The target is the SAM domain of Protein Smaug homolog 1 from Macaca fascicularis.

Target sequence: SGMKDVPAWLKSLRLHKYAALFSQMTYEEMMALTECQLEAQNVTKGARHKIVISIQKLKERQNLLKSLERDIIE

Starting nanobody, numbered sequentially along the chain: QVQLVESGGGLVQAGGSLRLSCAASGITSSISWMGWYRQAPGKERELVAGINIRRGTTYYADSVKGRFTISRDNAKNTVYLQMNSLKPEDTAVYYCAAMARLGGLENYWGQGTQVTVSS

The two are predicted to dock like this:
Amino acid sequence: SGMKDVPAWLKSLRLHKYAALFSQMTYEEMMALTECQLEAQNVTKGARHKIVISIQKLKERQNLLKSLERDIIE
Amino acid sequence: QVQLVESGGGLVQAGGSLRLSCAASGITSSISWMGWYRQAPGKERELVAGINIRRGTTYYADSVKGRFTISRDNAKNTVYLQMNSLKPEDTAVYYCAAMARLGGLENYWGQGTQVTVSS
């Protein structure tokens, strides 16, 4: 489910040229990406930083949504 | 198709050292990155150290910087994790991982090796 939004997410970041890197990756693998791993895939320095920060923001949003979901169910 | 075999785990007293090895086989020319993750009971798996196979660029988690060193022997398709000044909080199952390009980017995992640090 989270992985089918990745093409649109990359396009919104102007990083859709890297879409192939993510196509064989699980959500958990994507969320754990580091700059060292991205460097190994020849991703440019600016793009690596942008990807890692954007993943951190996705993690933060998901944690917030899980919190809100728990409050609603209760 | 890449296979990873870890060795070198065990029981060690705090302050001690261990050296983990991960030997890769199969289509090893496609491997671009190798590294070590660990997972302690009740915790999420975390990346401990990694290395870019071509460039040699390394990564370390803050919790292990200065104590752990990742290195490679490209002739043997092997990476090592030298773990010094071990602490009880380093206790975990350690997994070798590799990223390889075989048509697309794929991740490969070893079966894991237990490291236990007693106080």
């Amino acid at each position: 489910s989270g992985m089918k939004d990745v093409p649109a997410w990359l396009k919104s970041l102007r990083l859709h040229k890297y879409a192939a890197l993510f196509s064989q990756m699980t959500y958990e693998e994507m969320m754990a990406l580091t700059e060292c791993q991205l460097e190994a895939q020849n991703v440019t320095k600016g793009a690596r930083h942008k990807i890692v920060i954007s993943i951190q923001k996705l993690k933060e949003r998901q944690n917030l949504l899980k919190s809100l979901e728990r409050d609603i169910i209760e | 198709q890449v296979q990873l075999v870890e060795s070198g785990g065990g029981l060690v007293q705090a302050g001690g050292s261990l050296r983990l090895s991960c030997a890769a086989s199969g289509i090893t020319s496609s491997i671009s990155w190798m590294g070590w993750y660990r997972q302690a009971p009740g915790k999420e798996r975390e990346l401990v150290a990694g290395i870019n196979i071509r460039r040699g660029t390394t990564y370390y988690a803050d919790s292990v910087k200065g104590r752990f060193t990742i290195s490679r022997d490209n002739a043997k398709n092997t990476v090592y994790l030298q773990m010094n000044s071990l602490k009880p909080e380093d206790t975990a199952v350690y997994y070798c991982a590799a990223m390889a390009r075989l048509g697309g980017l794929e991740n490969y995992w070893g079966q894991g090796t237990q490291v236990t640090v007693s106080s």

All structures and outcomes here are computed predictions, with no laboratory measurement behind them.

With Ser32Gly/Met99Asp, predicted binding suffers greatly. In the starting nanobody, CDR1 Ser32 packs against target Ala40 and hydrogen-bonds to Gln41, while CDR3 Met99 rests on target Gln37. Glycine removes a hydroxyl and aspartate puts a charge in place of a nonpolar chain. Either could explain why the variant cannot be placed reliably on the target.

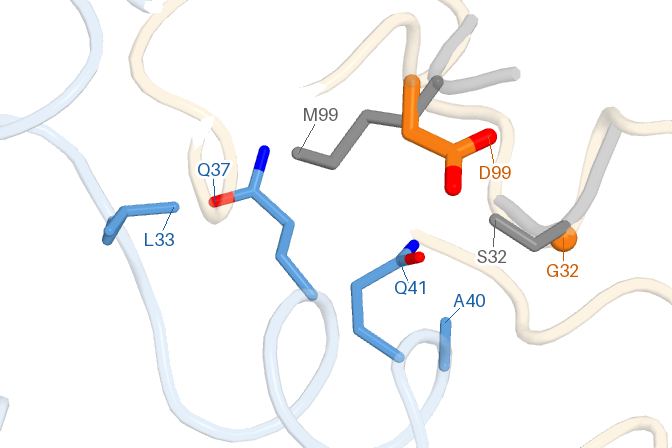
Ser32Gly/Met99Asp is laid onto the parent pose near Leu33, Gln37, Ala40 and Gln41, with old side chains gray, new ones orange and target residues blue. These views use one predicted model apiece and draw its polar contacts as dashes; a bond that most other predictions lack is treated as absent in the text.

One would expect the Thr57Tyr variant to bind more weakly than the parent sequence, meaning the best design so far. Thr57, in CDR2, packs against and hydrogen-bonds to target Glu39. Tyrosine also has a hydroxyl, but probably holds it too far out, and no dependable pose emerges.

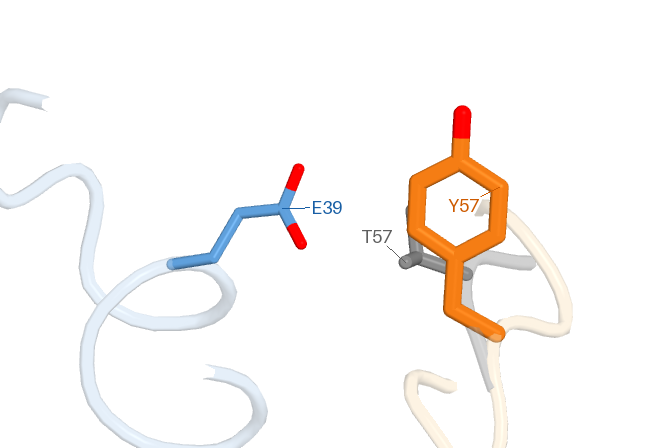
Thr57Tyr is shown with target Glu39.

Thr57Leu is predicted to weaken binding. Leucine is smaller than tyrosine, but its side chain cannot hydrogen-bond to target Glu39, and the pose is again uncertain. The position seems to need both compactness and polarity.

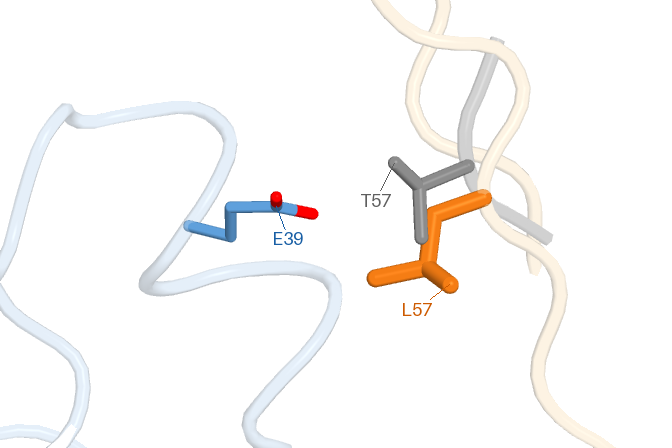
Thr57Leu is shown beside target Glu39.

Applied to this binder, Thr57Ile/Leu105Gly is predicted to be detrimental. Isoleucine keeps threonine's branching but lacks the hydroxyl for target Glu39, while glycine removes the CDR3 side chain that packs on target Leu21 and Gln41. The complex is poorly defined, and the two effects cannot be separated.

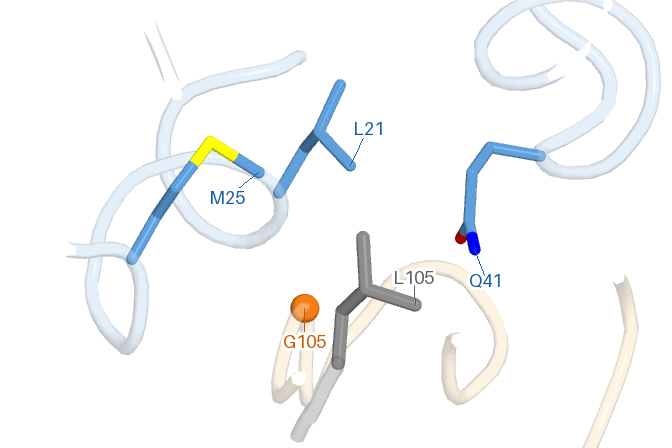
Leu105Gly is shown with target Leu21, Met25 and Gln41.

For Ser32Gly/Met99Leu, modelled binding falls sharply. Leucine keeps position 99 nonpolar beside target Gln37, yet the variant finds no convincing pose. The loss of serine's contacts with target Ala40 and Gln41 may be responsible, as may leucine's different shape.

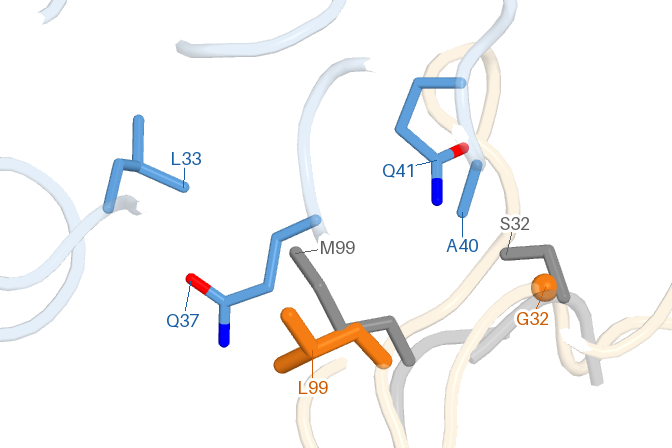
Ser32Gly/Met99Leu is laid onto the parent pose near target Leu33, Gln37, Ala40 and Gln41.

The Thr58Val variant is expected to bind about as tightly as the parent sequence. This CDR2 position only grazes target Cys36, before and after, so exchanging a hydroxyl for a methyl group appears to matter little. The parent sequence keeps threonine.

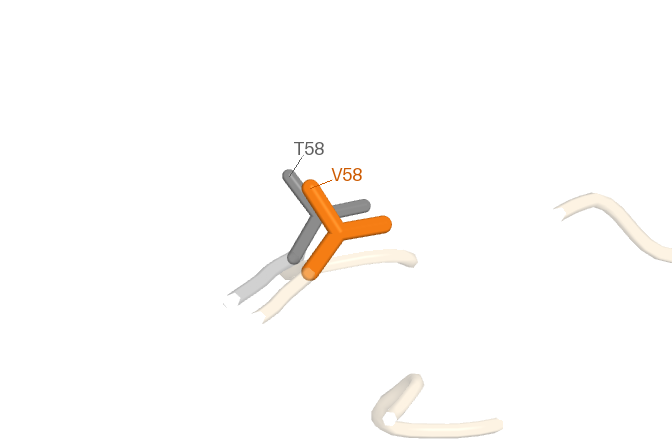
Thr58Val is shown with no target residue close enough to be drawn.

Ser32Tyr greatly weakens predicted binding. Serine fits against target Ala40 while hydrogen-bonding to Gln41, and an aromatic ring plausibly crowds that spot, leaving the variant without a clear pose. A small polar side chain seems better suited.

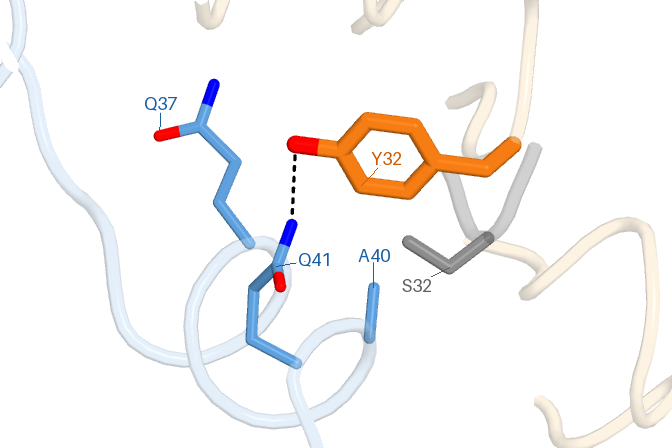
Ser32Tyr is shown with target Gln37, Ala40 and Gln41.

In this nanobody, Gly104Leu is predicted to be beneficial. The CDR3 glycine hardly reaches Gln24 in a target loop, whereas leucine packs against it. Elsewhere, nanobody Trp109 gains packing on target Glu29. A nonpolar side chain probably covers surface that glycine leaves unused, and this variant becomes the parent sequence.

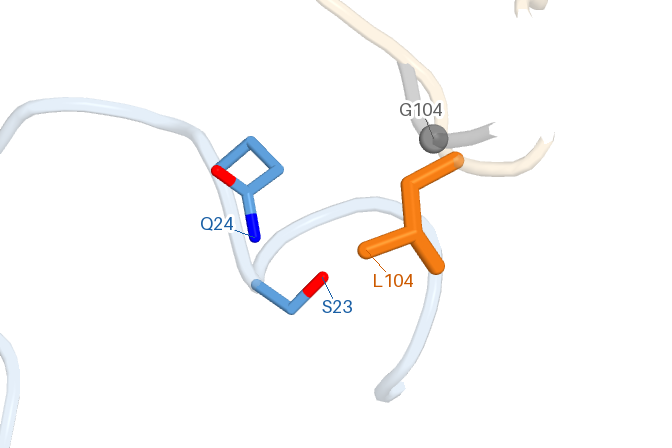
Gly104Leu is shown with target Ser23 and Gln24.

With Ile51Leu/Arg55Tyr, computed binding suffers heavily. Both positions lie in CDR2, where Ile51 just brushes target Cys36 and Arg55 packs on target Glu39 and forms a salt bridge with it. The variant has no reliable pose. Losing the positive charge is a plausible cause, although Ile51Leu may contribute.

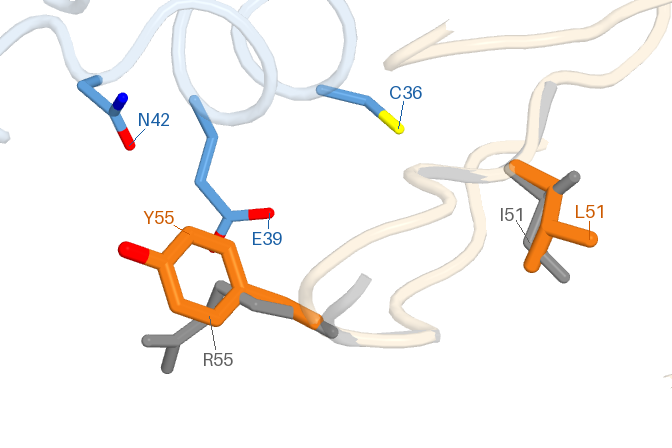
Ile51Leu/Arg55Tyr is laid onto the parent pose near target Cys36, Glu39 and Asn42.

One would expect Tyr59Arg to bind far more weakly than the parent sequence. CDR2 Tyr59 lies against target Thr34 and Cys36, where a loop meets a helix. A flexible, charged arginine is probably a poor replacement for that flat ring, and the docking becomes uncertain.

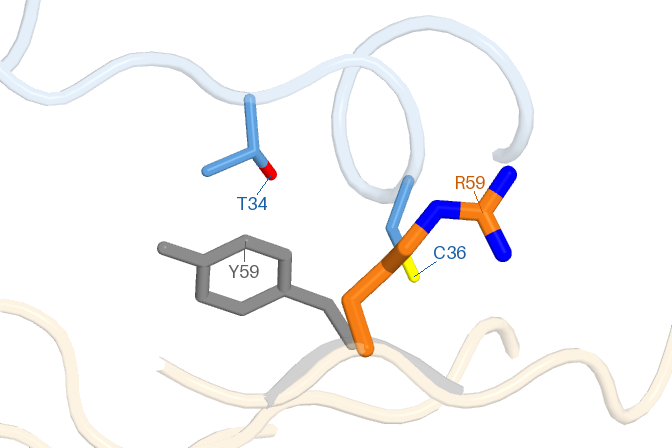
Tyr59Arg is laid onto the parent pose near target Thr34 and Cys36.

Asn52Lys is predicted to weaken binding severely. CDR2 Asn52 hydrogen-bonds to target Glu39 and packs on Ala40. Lysine might seem a natural partner for glutamate, but no trustworthy pose results, suggesting that the short amide's fit matters more here than opposite charge.

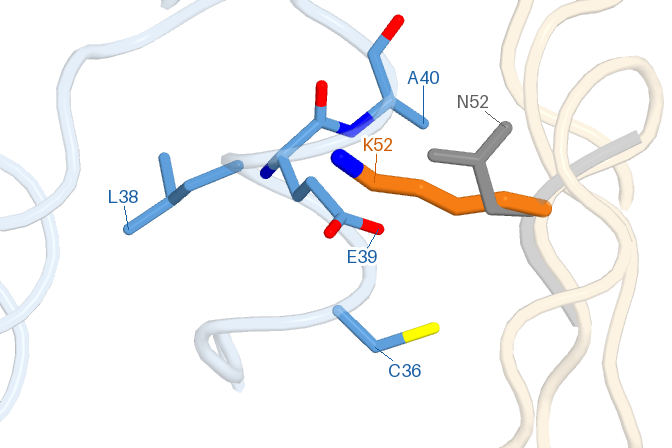
Asn52Lys is laid onto the parent pose near target Cys36, Leu38, Glu39 and Ala40.

Applied on its own, Met99Leu is predicted to be highly detrimental. Methionine packs on target Gln37, while the leucine variant cannot be placed with confidence. Since aspartate and leucine are both shorter and branched, methionine's flexible reach may be what counts. This result also means the earlier paired losses cannot be pinned on Ser32Gly.

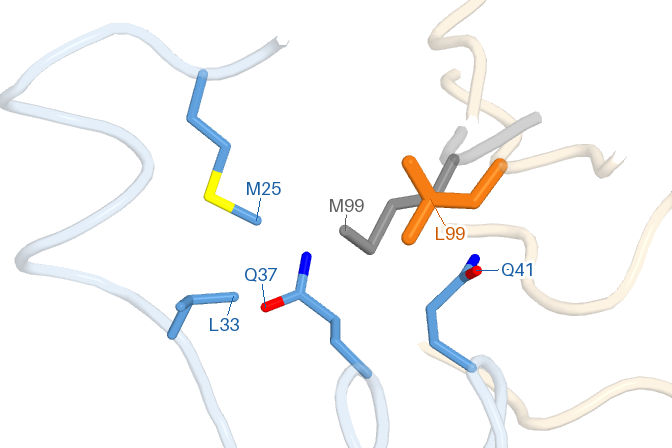
Met99Leu is shown with target Met25, Leu33, Gln37 and Gln41.

As for Gly103Thr, predicted binding improves. The CDR3 glycine has no steady contact, whereas threonine makes a backbone hydrogen bond to target Gln41. The pose shifts, so that nanobody Ala100 and Leu102 also make backbone hydrogen bonds to that glutamine and Met99 packs against it. In exchange, framework Tyr37 loses its hydrogen bond to target Gln37, Leu104 leaves target Gln24, and Leu105 leaves target Leu21. Threonine may restrict the loop to a shape that cradles Gln41. The substitution joins the parent sequence.

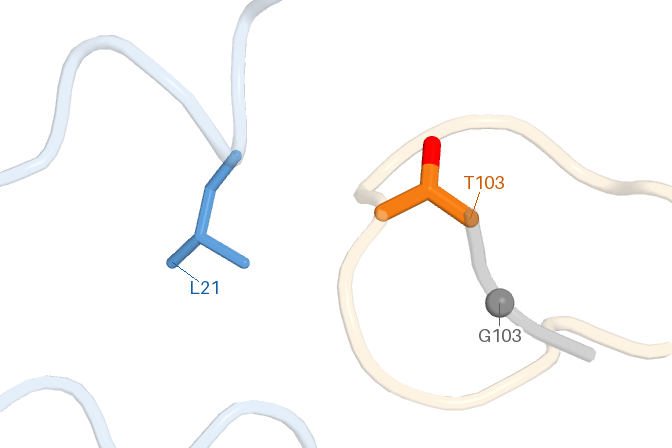
Gly103Thr is shown near target Leu21, with the previous binder laid onto the new pose.

The Arg55Leu variant is expected to bind much more weakly than this new parent sequence. Leucine offers nonpolar surface but cannot reproduce arginine's salt bridge to target Glu39, and the pose is unresolved. Together with the earlier tyrosine variant, this points to a need for a long, positive side chain.

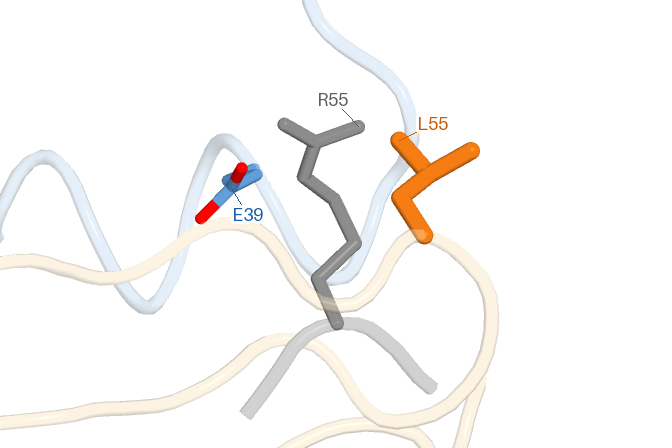
Arg55Leu is shown with target Glu39.

Met99Leu, now in the shifted pose, greatly weakens predicted binding. Methionine here packs on both target Gln37 and Gln41, and leucine again yields no well-defined complex. The apparent preference for an unbranched chain survives the rearrangement.

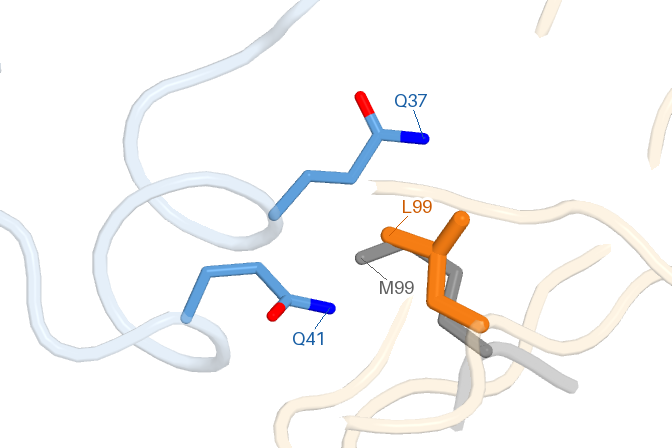
Met99Leu is shown with target Gln37 and Gln41.

Applied to this binder, Ala100Leu/Glu106Leu is predicted to be highly beneficial. In CDR3, position 100 keeps its backbone hydrogen bond to target Gln41. Position 106 gives up glutamate's hydrogen bond to target Gln37 and makes only glancing contact, while nanobody Tyr37 regains its bond to that glutamine. These contacts do not readily explain so large a gain, and neither substitution can be credited alone. Both enter the parent sequence.

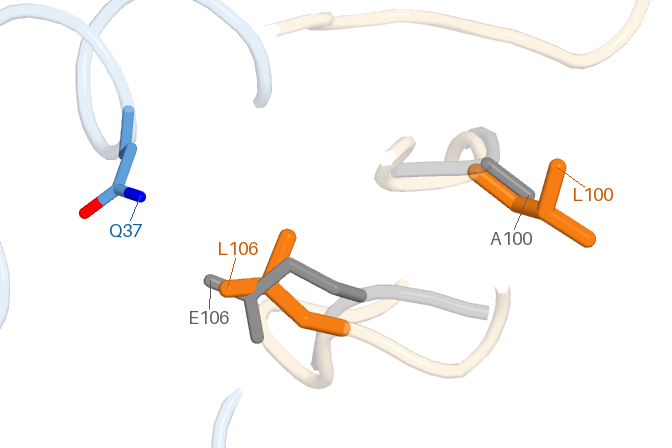
Ala100Leu/Glu106Leu is shown with target Gln37.

With Gly50Pro/Leu106Glu, modelled binding drops steeply. CDR2 Gly50 only skims target Cys36, as Leu106 does target Gln37, yet the variant has no credible pose. Proline may distort the strand leading into CDR2, or the restored glutamate may undo part of the previous gain. The pair cannot distinguish these possibilities.

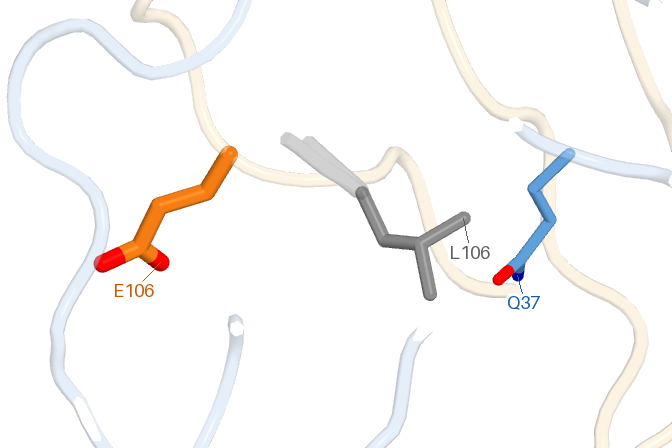
Leu106Glu is laid onto the parent pose near target Gln37.

The best design overall carries Ala100Leu/Gly103Thr/Gly104Leu/Glu106Leu, all in CDR3. It has a confidently modelled interface and is predicted to bind far better than the starting nanobody.

Final sequence: QVQLVESGGGLVQAGGSLRLSCAASGITSSISWMGWYRQAPGKERELVAGINIRRGTTYYADSVKGRFTISRDNAKNTVYLQMNSLKPEDTAVYYCAAMLRLTLLLNYWGQGTQVTVSS

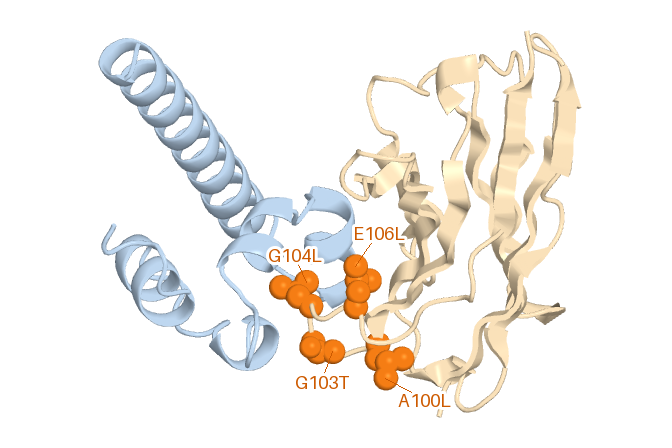
The final complex shows the target in pale blue and the nanobody in pale orange, with substituted side chains as orange spheres.

The predictions favor a binder that grips the target helix from Cys36 to Gln41 with closely fitted side chains. Target Glu39 suits compact hydrogen-bonding partners at nanobody positions 52 and 57, with arginine at 55. Target Ala40 and Gln41 suit a small serine at 32. Aromatic residues cover the start of the helix, with nanobody Trp33 on target Cys36, Gln37 and Ala40, and nanobody Tyr59 on target Thr34 and Cys36. Target Gln37 also takes a hydrogen bond from framework Tyr37.

In CDR3, the predictions favor flexible methionine at 99 against target Gln37 and Gln41, and a loop shaped so that Leu100, Leu102 and Thr103 make backbone hydrogen bonds to Gln41. Nonpolar side chains suit the neighboring surface. In the final pose, nanobody Leu104 packs among target Leu21, Phe22, Leu33, Leu38 and Gln41 and pairs with the backbone of Leu21, while nanobody Leu105 rests on target Gln24 and Met25. Leucines at 100 and 106 are favored as a pair.

The predictions argue against bulk at 32, lysine at 52, tyrosine or leucine at 55 or 57, arginine at 59 and shorter, branched side chains at 99. The room for predicted improvement lies in CDR3, including glycines that start out making little contact.